Side-chain swaps in a minibinder for a Deinococcus xylan-binding domain protein

The target is a carbohydrate binding module xylan-binding domain-containing protein from Deinococcus.

Target sequence: MTNPRRTARVPHTLLGLLTALVLAGCGSPAVTPASEDLQLEATQAELMVAVTPQQVGQPRPFEGSQVIMDPGASGGSAVILLSTHQTVTFKLPNNLKAQEYTVSIVGRGEQYMGPPQVSLSSVDGPDRIVTLDNTQYEKRSFGRMQLSPGGTITLTFVNDLYNEATKQDRNAVVDYLQINQSKSGK

Starting binder: SAQERLQAVVEIQTRRVELNPPSLKAVDYLIRQAEEKRAAADDDWSRQLLSDHLAFLEEAERRVRQ

The two are predicted to dock like this:
């Protein structure tokens, strides 16, 4: 199978930059303001457990979050958090403007005796929690928070429930993190 | 492409299972998903990829059950 070569990120912010060709004026006073709205795909994030240094000598299976095929997700895949303490960690761009943003998960919950909950941690305040009582992908807000370039945002699954006999399980599925700057602009 | 995305997901799942043995619930989830995707696949390449991946996942399940 010959795929069209794997060029850079598709729509890419770089494509949206449409560089160069607007320099006809020699100056660049009309340079477009940078957009601070971001979508950070969970499948491109660091998928870890909030680990325990696998306690040496502790013989237990290590469970990690997984990438799954999901046609409802942007790009057809998502991250599933299957056990309490599994995480997804997003890196913020190094050129992000330090300011306040609204941070949201776009995700869904697999329900079992109640919905999964996901905690957001960052350096800017207390942990925030979102409940995924939605079985279809929806945007759920963690609220407004200060973000800095090069930082990280970690989502953690906090309330797994599993019935081994019936194989029913409560799981959180994450498509992407949506980061929007405030309406008042910059 | 869809085939490239499928292969990428299979490769990520394989690496994570090899590096970090999954729980029974996790491997069962992956087996069920791979079976569903194989049943829905429209092309022989995808079906073969998923059949090979299922063989890998089923071996992983056997190890976890021991």
């Amino acid at each position: 199978m010959t795929n069209p070569r794997r060029t850079a990120r598709v729509p890419h912010t770089l494509l949206g930059l449409l560089t160069a060709l607007v320099l006809a004026g020699c100056g660049s006073p009309a340079v477009t303001p940078a957009s601070e709205d971001l979508q950070l795909e969970a499948t491109q994030a660091e998928l870890m457990v909030a680990v325990t240094p696998q306690q040496v000598g502790q013989p237990r299976p290590f469970e990690g979050s997984q990438v799954i095929m999901d046609p409802g997700a942007s790009g057809g895949s998502a991250v599933i958090l299957l056990s309490t303490h599994q995480t997804v960690t997003f890196k913020l761009p190094n050129n992000l403007k330090a300011q306040e943003y609204t941070v949201s998960i776009v995700g869904r919950g697999e329900q079992y005796m109640g919905p999964p909950q996901v905690s957001l941690s960052s350096v800017d305040g207390p942990d925030r929690i979102v409940t995924l009582d939605n079985t279809q992908y929806e945007k759920r807000s963690f609220g407004r928070m200060q973000l800095s370039p090069g930082g990280t945002i970690t989502l953690t699954f906090v309330n797994d429930l599993y019935n081994e006999a019936t194989k029913q399980d409560r799981n959180a599925v994450v498509d992407y993190l949506q980061i929007n700057q405030s309406k008042s602009g910059k | 492409s869809a085939q490239e995305r499928l292969q990428a997901v299979v490769e990520i799942q394989t690496r994570r299972v090899e590096l970090n043995p999954p729980s029974l619930k996790a491997v069962d989830y992956l087996i069920r998903q791979a079976e569903e995707k194989r049943a829905a696949a429209d092309d022989d390449w995808s079906r073969q990829l998923l059949s090979d991946h299922l063989a890998f996942l089923e071996e992983a399940e056997r190890r976890v059950r021991q």

All structures here are predicted, and every outcome is computed from their interfaces rather than measured.

What happens with Q13E, when the binder's Q13 hydrogen-bonds to the backbone of target V67? The variant ranks far lower than the template, meaning the best design so far, and cannot be placed reliably on the target. Glutamine's amide can donate a hydrogen bond to a backbone carbonyl, while charged glutamate cannot, which probably explains the loss.

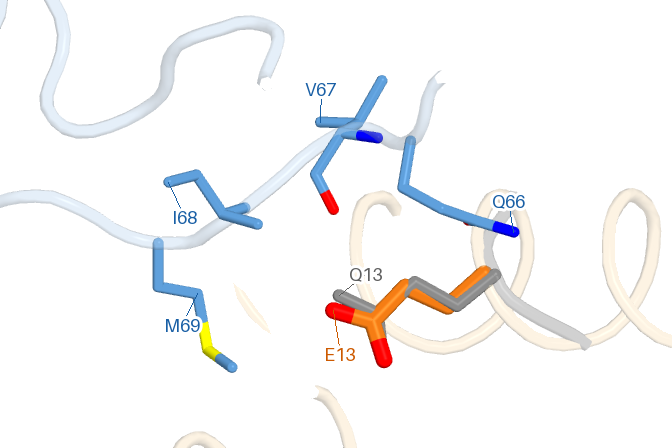
Q13E overlaid on the earlier pose near target Q66, V67, I68 and M69, with the old side chain gray, the new one orange and target residues blue. Here and below, any dashes link polar atoms that lie close in one sampled model; only those that persist from model to model count as bonds in the text.

How does R16Q fare? The binder's R16 hydrogen-bonds to the backbone of target L47 and S65 and rests against L47 and Q66. The swap is predicted to be harmless, but with no gain the template stays. Glutamine bonds to the target backbone at S65 and V67 and still meets Q66, apparently an even trade.

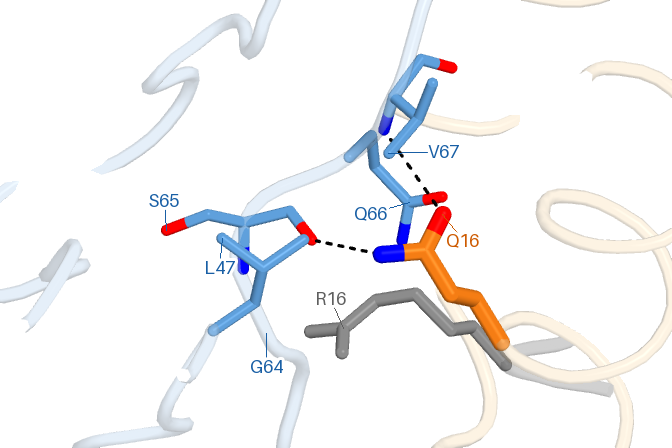
R16Q with target L47, G64, S65, Q66 and V67.

What about L50E, at a leucine in the binder's third helix that only grazes target M69? The predicted effect is strongly negative, and no dependable pose emerges. So faint a contact hardly explains this; the leucine may help hold the binder's helices together, a job that a charged group does poorly.

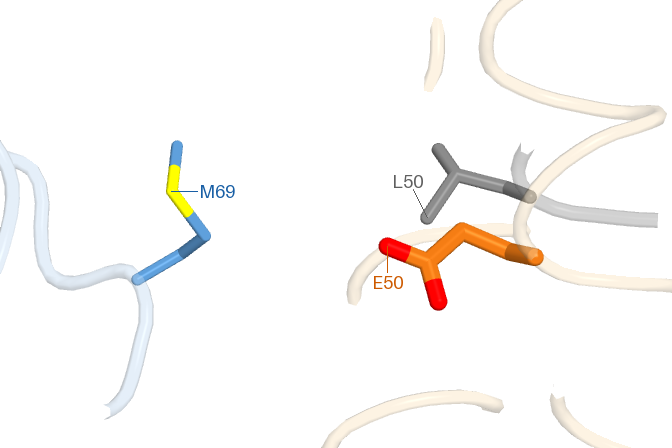
L50E beside target M69.

What does L30V do, where the binder's leucine lies against target Q66? It ranks lower. Valine still meets Q66, but binder S23 loses its hydrogen bond to target E63. A side chain that branches close to the backbone may seat the second helix differently.

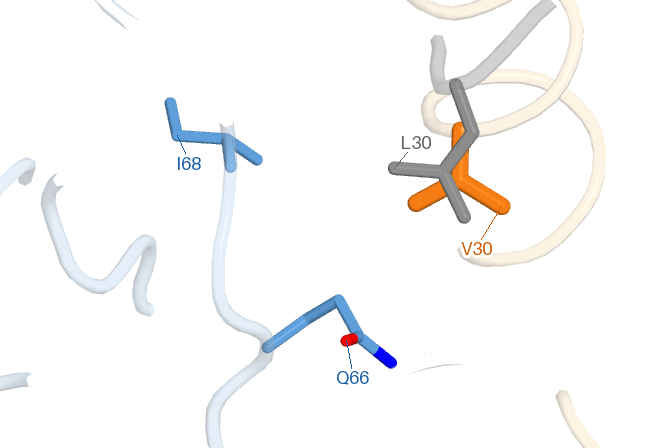
L30V with target Q66 and I68.

How does the combination R5I/K25I/Y29F/L30I turn out? Binder R5 brushes target G75, and L30 meets Q66. Binder K25 bonds to the target's L82 backbone, pairs with D160 and lies against L82, Y162 and D169, while binder Y29 covers target I80, L82 and E110 and hydrogen-bonds to E110. The set is predicted to be very harmful, leaving the binder's placement uncertain. Losing the lysine's charge and the tyrosine's hydroxyl could both matter, but no single swap can be blamed.

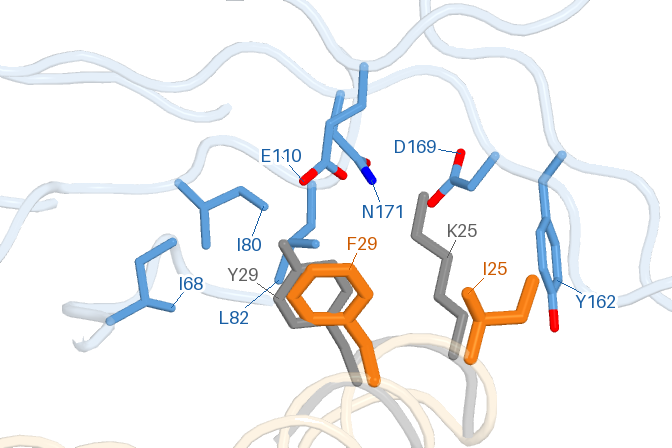
Y29F and K25I overlaid on the earlier pose, with target I68, I80, L82, E110, Y162, D169 and N171.

And R16E, which reverses the charge of the binder arginine that contacts target L47, S65 and Q66? The rank is essentially unchanged, so the template stands. Glutamate only skims target G64, S65 and Q66, while binder D28 gains contact with target K167. The arginine's hydrogen bonds seem dispensable.

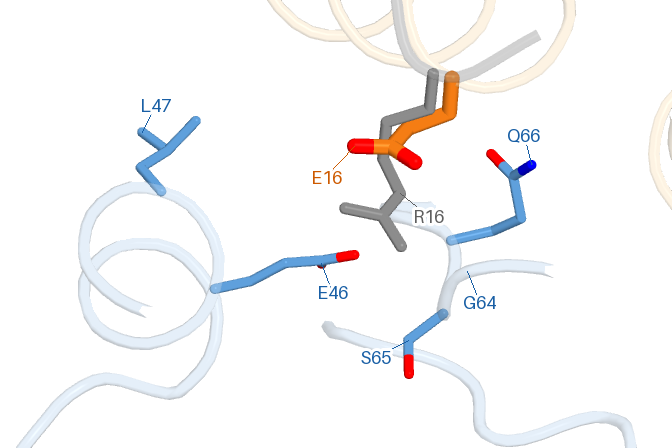
R16E with target E46, L47, G64, S65 and Q66.

What follows from V9D, at a binder valine nestled against target V67, I68 and M69? This design ranks much lower. Aspartate keeps M69 and finds a hydrogen bond to target S77, but lets go of V67 and I68. That bond probably cannot repay the cost of putting a charge on a hydrophobic patch.

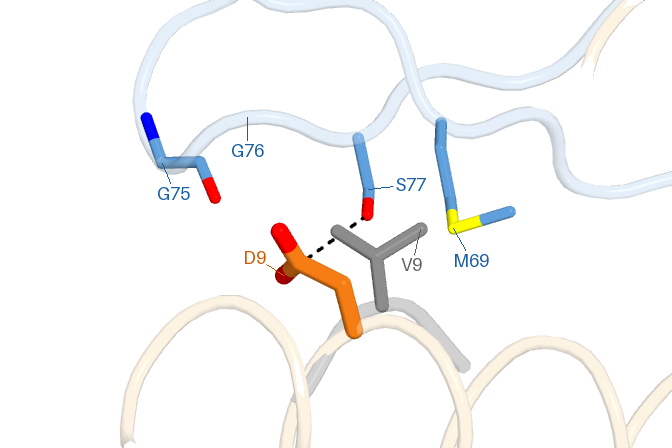
V9D with target M69, G75, G76 and S77, the old binder overlaid on the new pose.

What does Q13D make of the binder glutamine's link to the target's V67 backbone? The predicted effect is large and negative, with no trustworthy pose. Like glutamate, aspartate lacks the amide's donor group, and it is shorter too.

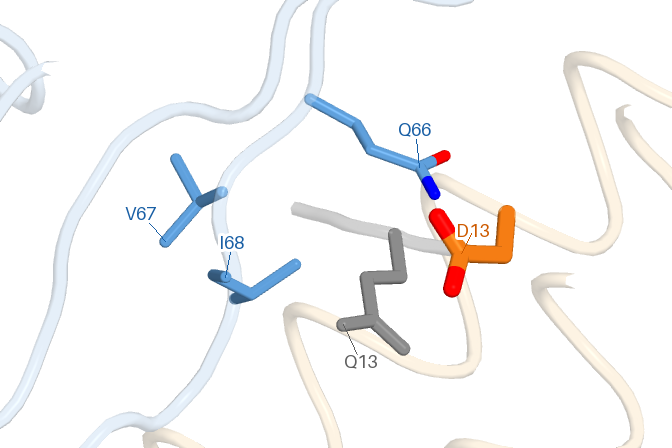
Q13D with target Q66, V67 and I68.

How does L30I do on its own, again replacing the binder leucine beside target Q66? It is predicted to be harmful. Isoleucine keeps that contact, and binder R16 and Y29 newly reach the target's A45 backbone and I68, respectively. However, binder V9 leaves target I68, and the bond from binder S23 to target E63 disappears again. Isoleucine and valine share an early branch, so shape looks more important here than size.

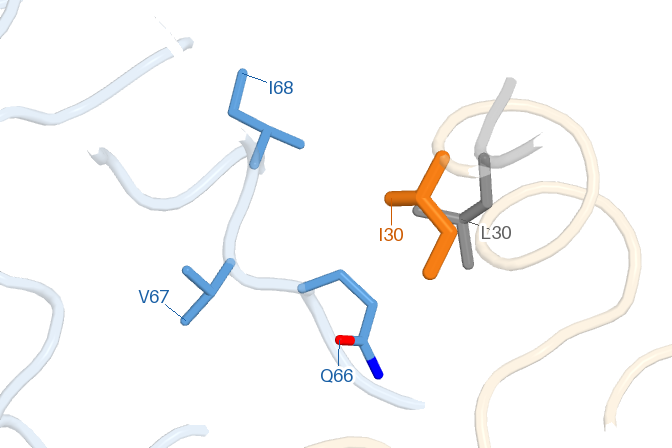
L30I with target Q66, V67 and I68.

What comes of N20E/A26S? The binder's N20, in a loop, leans on target F62, and its A26 sits at the fringe of target L82. The pair ranks higher and becomes the template. Binder E20 lies against target F62 and E63 and hydrogen-bonds to the backbone of E63 and G64. Binder S26 bonds to target E63, and binder D28 meets target K167. A firmer hold on the target's loop is the likely reason, though the two swaps' shares are unknown.

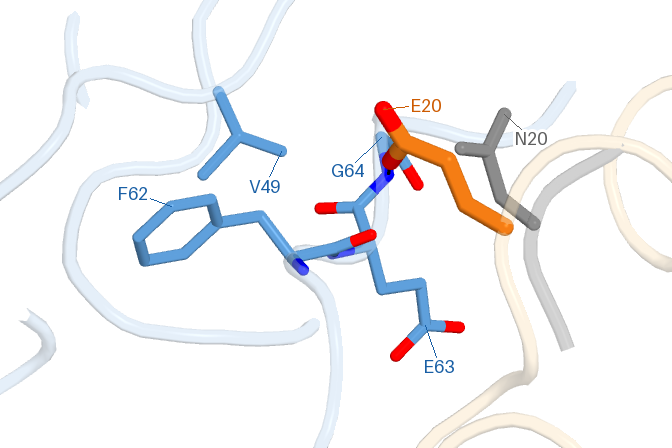
N20E with target V49, F62, E63 and G64.

Where does K25V lead? In this template, binder K25 hydrogen-bonds to target N171 and the backbone of L82 and R170, and lies along L82, Y162 and D169. The variant falls far lower in rank and has no convincing pose. Valine presumably lacks the reach and the charged tip that this acidic, polar pocket calls for.

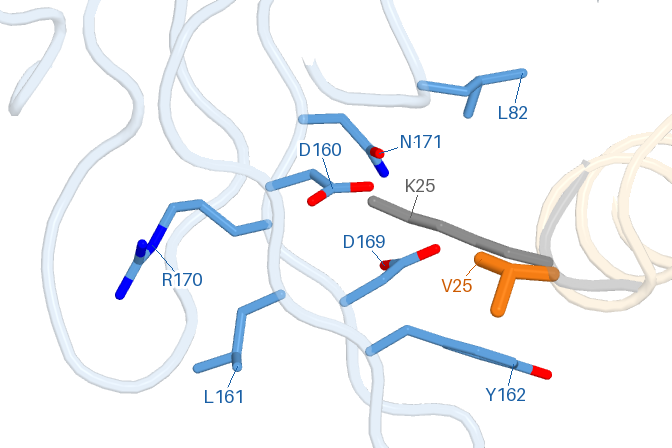
K25V overlaid on the earlier pose, with target L82, D160, L161, Y162, D169, R170 and N171.

What happens in the round with I12T/R16S/K25R/Q33N? Binder I12 touches target V67, R16 contacts target L47 and G64 through Q66, and K25 fills the pocket just described. Binder Q33 meets target I68 and bonds to the M69 backbone. The predicted effect is positive, and all four swaps enter the template.

Binder R25 forms salt bridges with target D160 and D169, keeping the L82 backbone bond and the contacts with Y162 and N171. Binder T12 still touches target V67, S16 bonds to target Q66, and N33 keeps glutamine's contacts while also pressing on target M69. Binder Y29 and L50 settle against target I68 and M69, respectively, though a few contacts go, including binder E20's bond to target G64. Arginine's broad charged tip may suit the paired aspartates, but its contribution is not isolated.

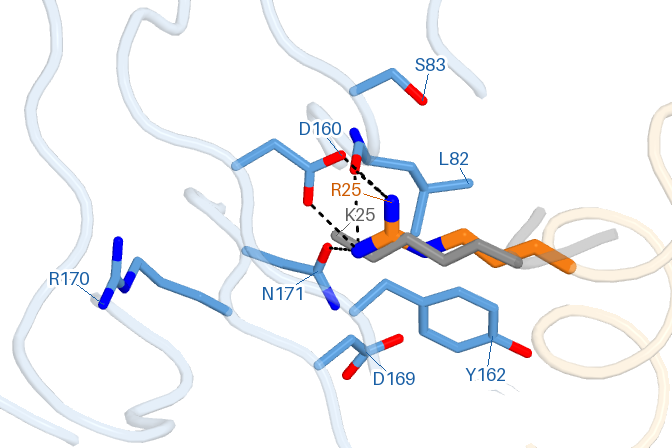
K25R with target L82, S83, D160, Y162, D169, R170 and N171.

How does Q13D behave in this template, where binder Q13 still bonds to the target's V67 backbone? It is again predicted to be very harmful. Aspartate scarcely reaches target V67 and M69, and binder R5, V9 and S16 lose their links to target G75, V67 and Q66, respectively. The glutamine appears to anchor the whole first helix.

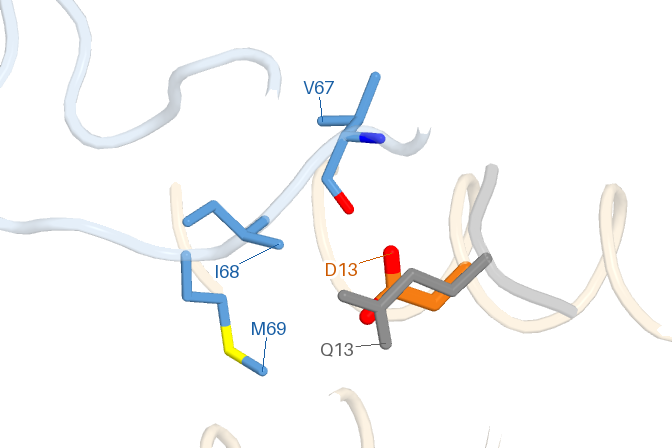
Q13D with target V67, I68 and M69.

What is the effect of K37A, at a binder lysine lying against target M69? The swap is predicted to be helpful and is carried forward. Alanine keeps the same contact, so the contacts leave the gain unexplained. Perhaps a small, helix-friendly group suits the methionine better than a long, charged one.

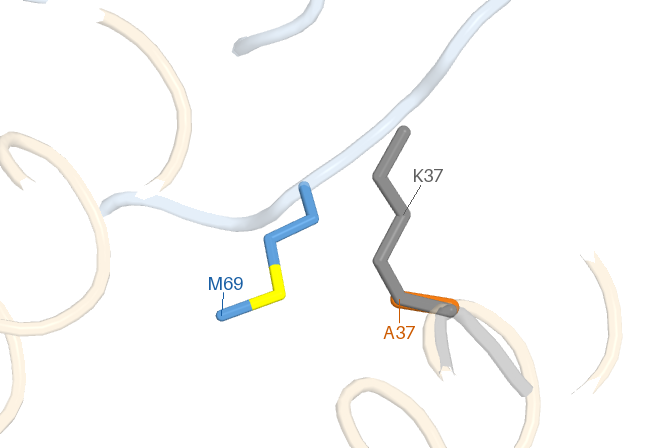
K37A beside target M69.

What about L6V/R65Q? Binder L6 rests on target M69, and binder R65 sits near the similarly charged target K167. The pair ranks level with the template and is not kept. Valine has only a faint contact with M69, and glutamine has no lasting partner. Either both changes matter little, or lost packing offsets reduced repulsion.

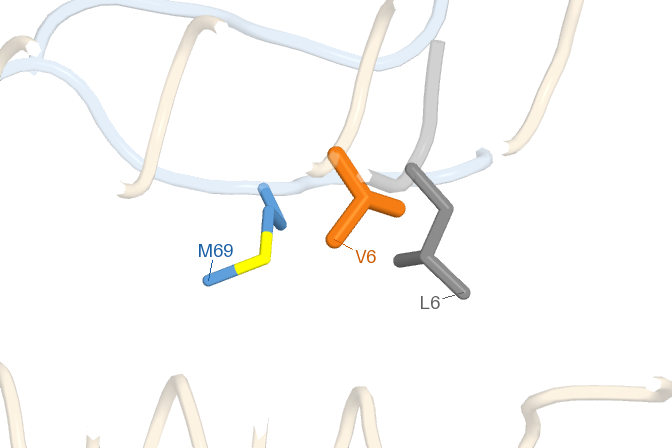
L6V beside target M69.

How does T12S/Y29V/L50F/R65M fare? Binder T12 touches target V67, L50 touches target M69, and R65 is near target K167. Binder Y29 spans target I68, I80, L82 and E110, with a hydrogen bond to E110. The predicted effect is sharply negative. Serine and phenylalanine keep their predecessors' partners and methionine has no consistent one, while valine retains only target L82. Losing the tyrosine's coverage is a plausible cause, though the other swaps may contribute.

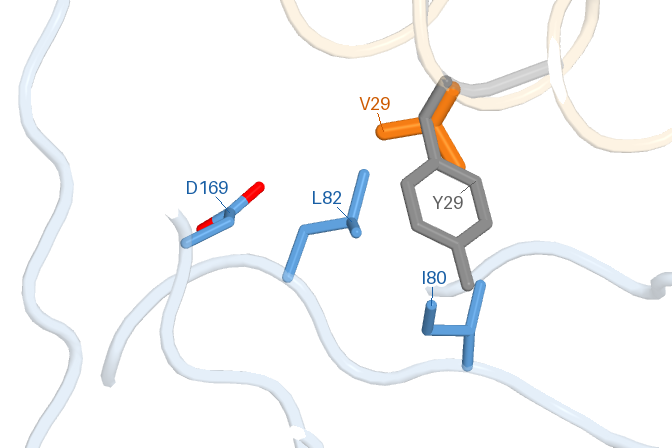
Y29V with target I80, L82 and D169, the old binder overlaid on the new pose.

What does Y29R/N33D do, replacing that same binder tyrosine and the asparagine that contacts target I68 and M69 and bonds to the M69 backbone? The predicted effect is neutral, and the template remains. Arginine meets target I68 and forms a salt bridge with E110, though it approaches the positive R108. Aspartate only grazes I68 and M69. Binder V9 also loses target V67 and I68, and binder D28 loses its salt bridge to target K167. The new ion pair may make up for these losses.

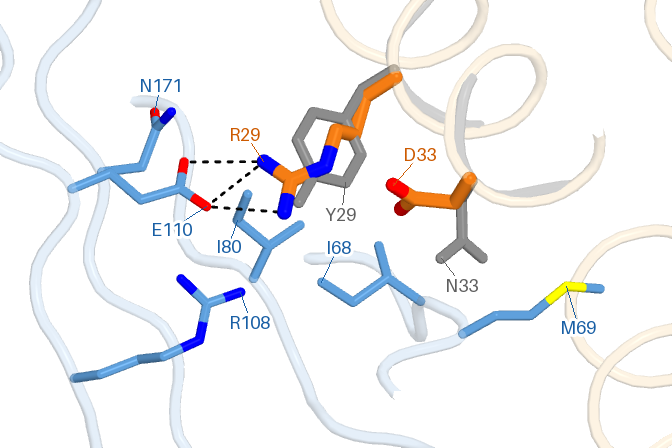
Y29R and N33D with target I68, M69, I80, R108, E110 and N171, the old binder overlaid on the new pose.

And D28P, where the binder's aspartate forms a salt bridge with target K167? It ranks lower. Proline makes no lasting target contact and, lacking a backbone NH, may also distort the second helix.

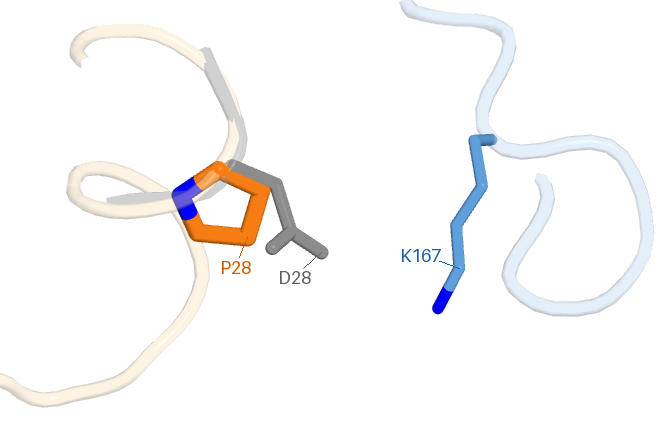
D28P beside target K167.

Which design comes out best? It is the template carrying I12T/R16S/N20E/K25R/A26S/Q33N/K37A, which ranks far higher than the start and has a confidently predicted interface.

Final binder: SAQERLQAVVETQTRSVELEPPSLRSVDYLIRNAEEARAAADDDWSRQLLSDHLAFLEEAERRVRQ

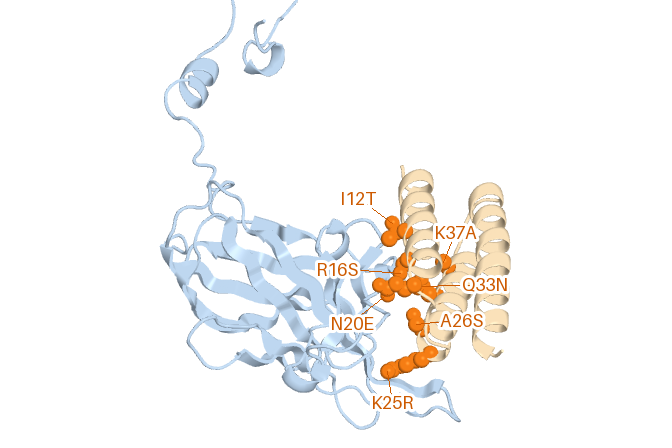
The final complex, with the target pale blue, the binder pale orange and side chains that differ from the start as orange spheres.

What does this target want from a binder? Along the target strand from Q66 to M69, the predictions favor hydrophobic valine at binder position 9, glutamine's amide at 13 for the V67 backbone, leucine at 30 and alanine over lysine at 37. Binder position 16 tolerates varied polar side chains.

At the target's D160 and D169, they favor a long, positive side chain at binder position 25, arginine in the best design. Binder position 29 seems to need a large side chain that reaches target E110, either tyrosine or possibly arginine. Glutamate at binder position 20 and serine at 26 are favored together for the target loop around E63, and aspartate at 28 complements target K167.

The predictions argue against acidic residues at binder positions 9, 13 and 50, valine at 25, proline at 28, and valine or isoleucine at 30.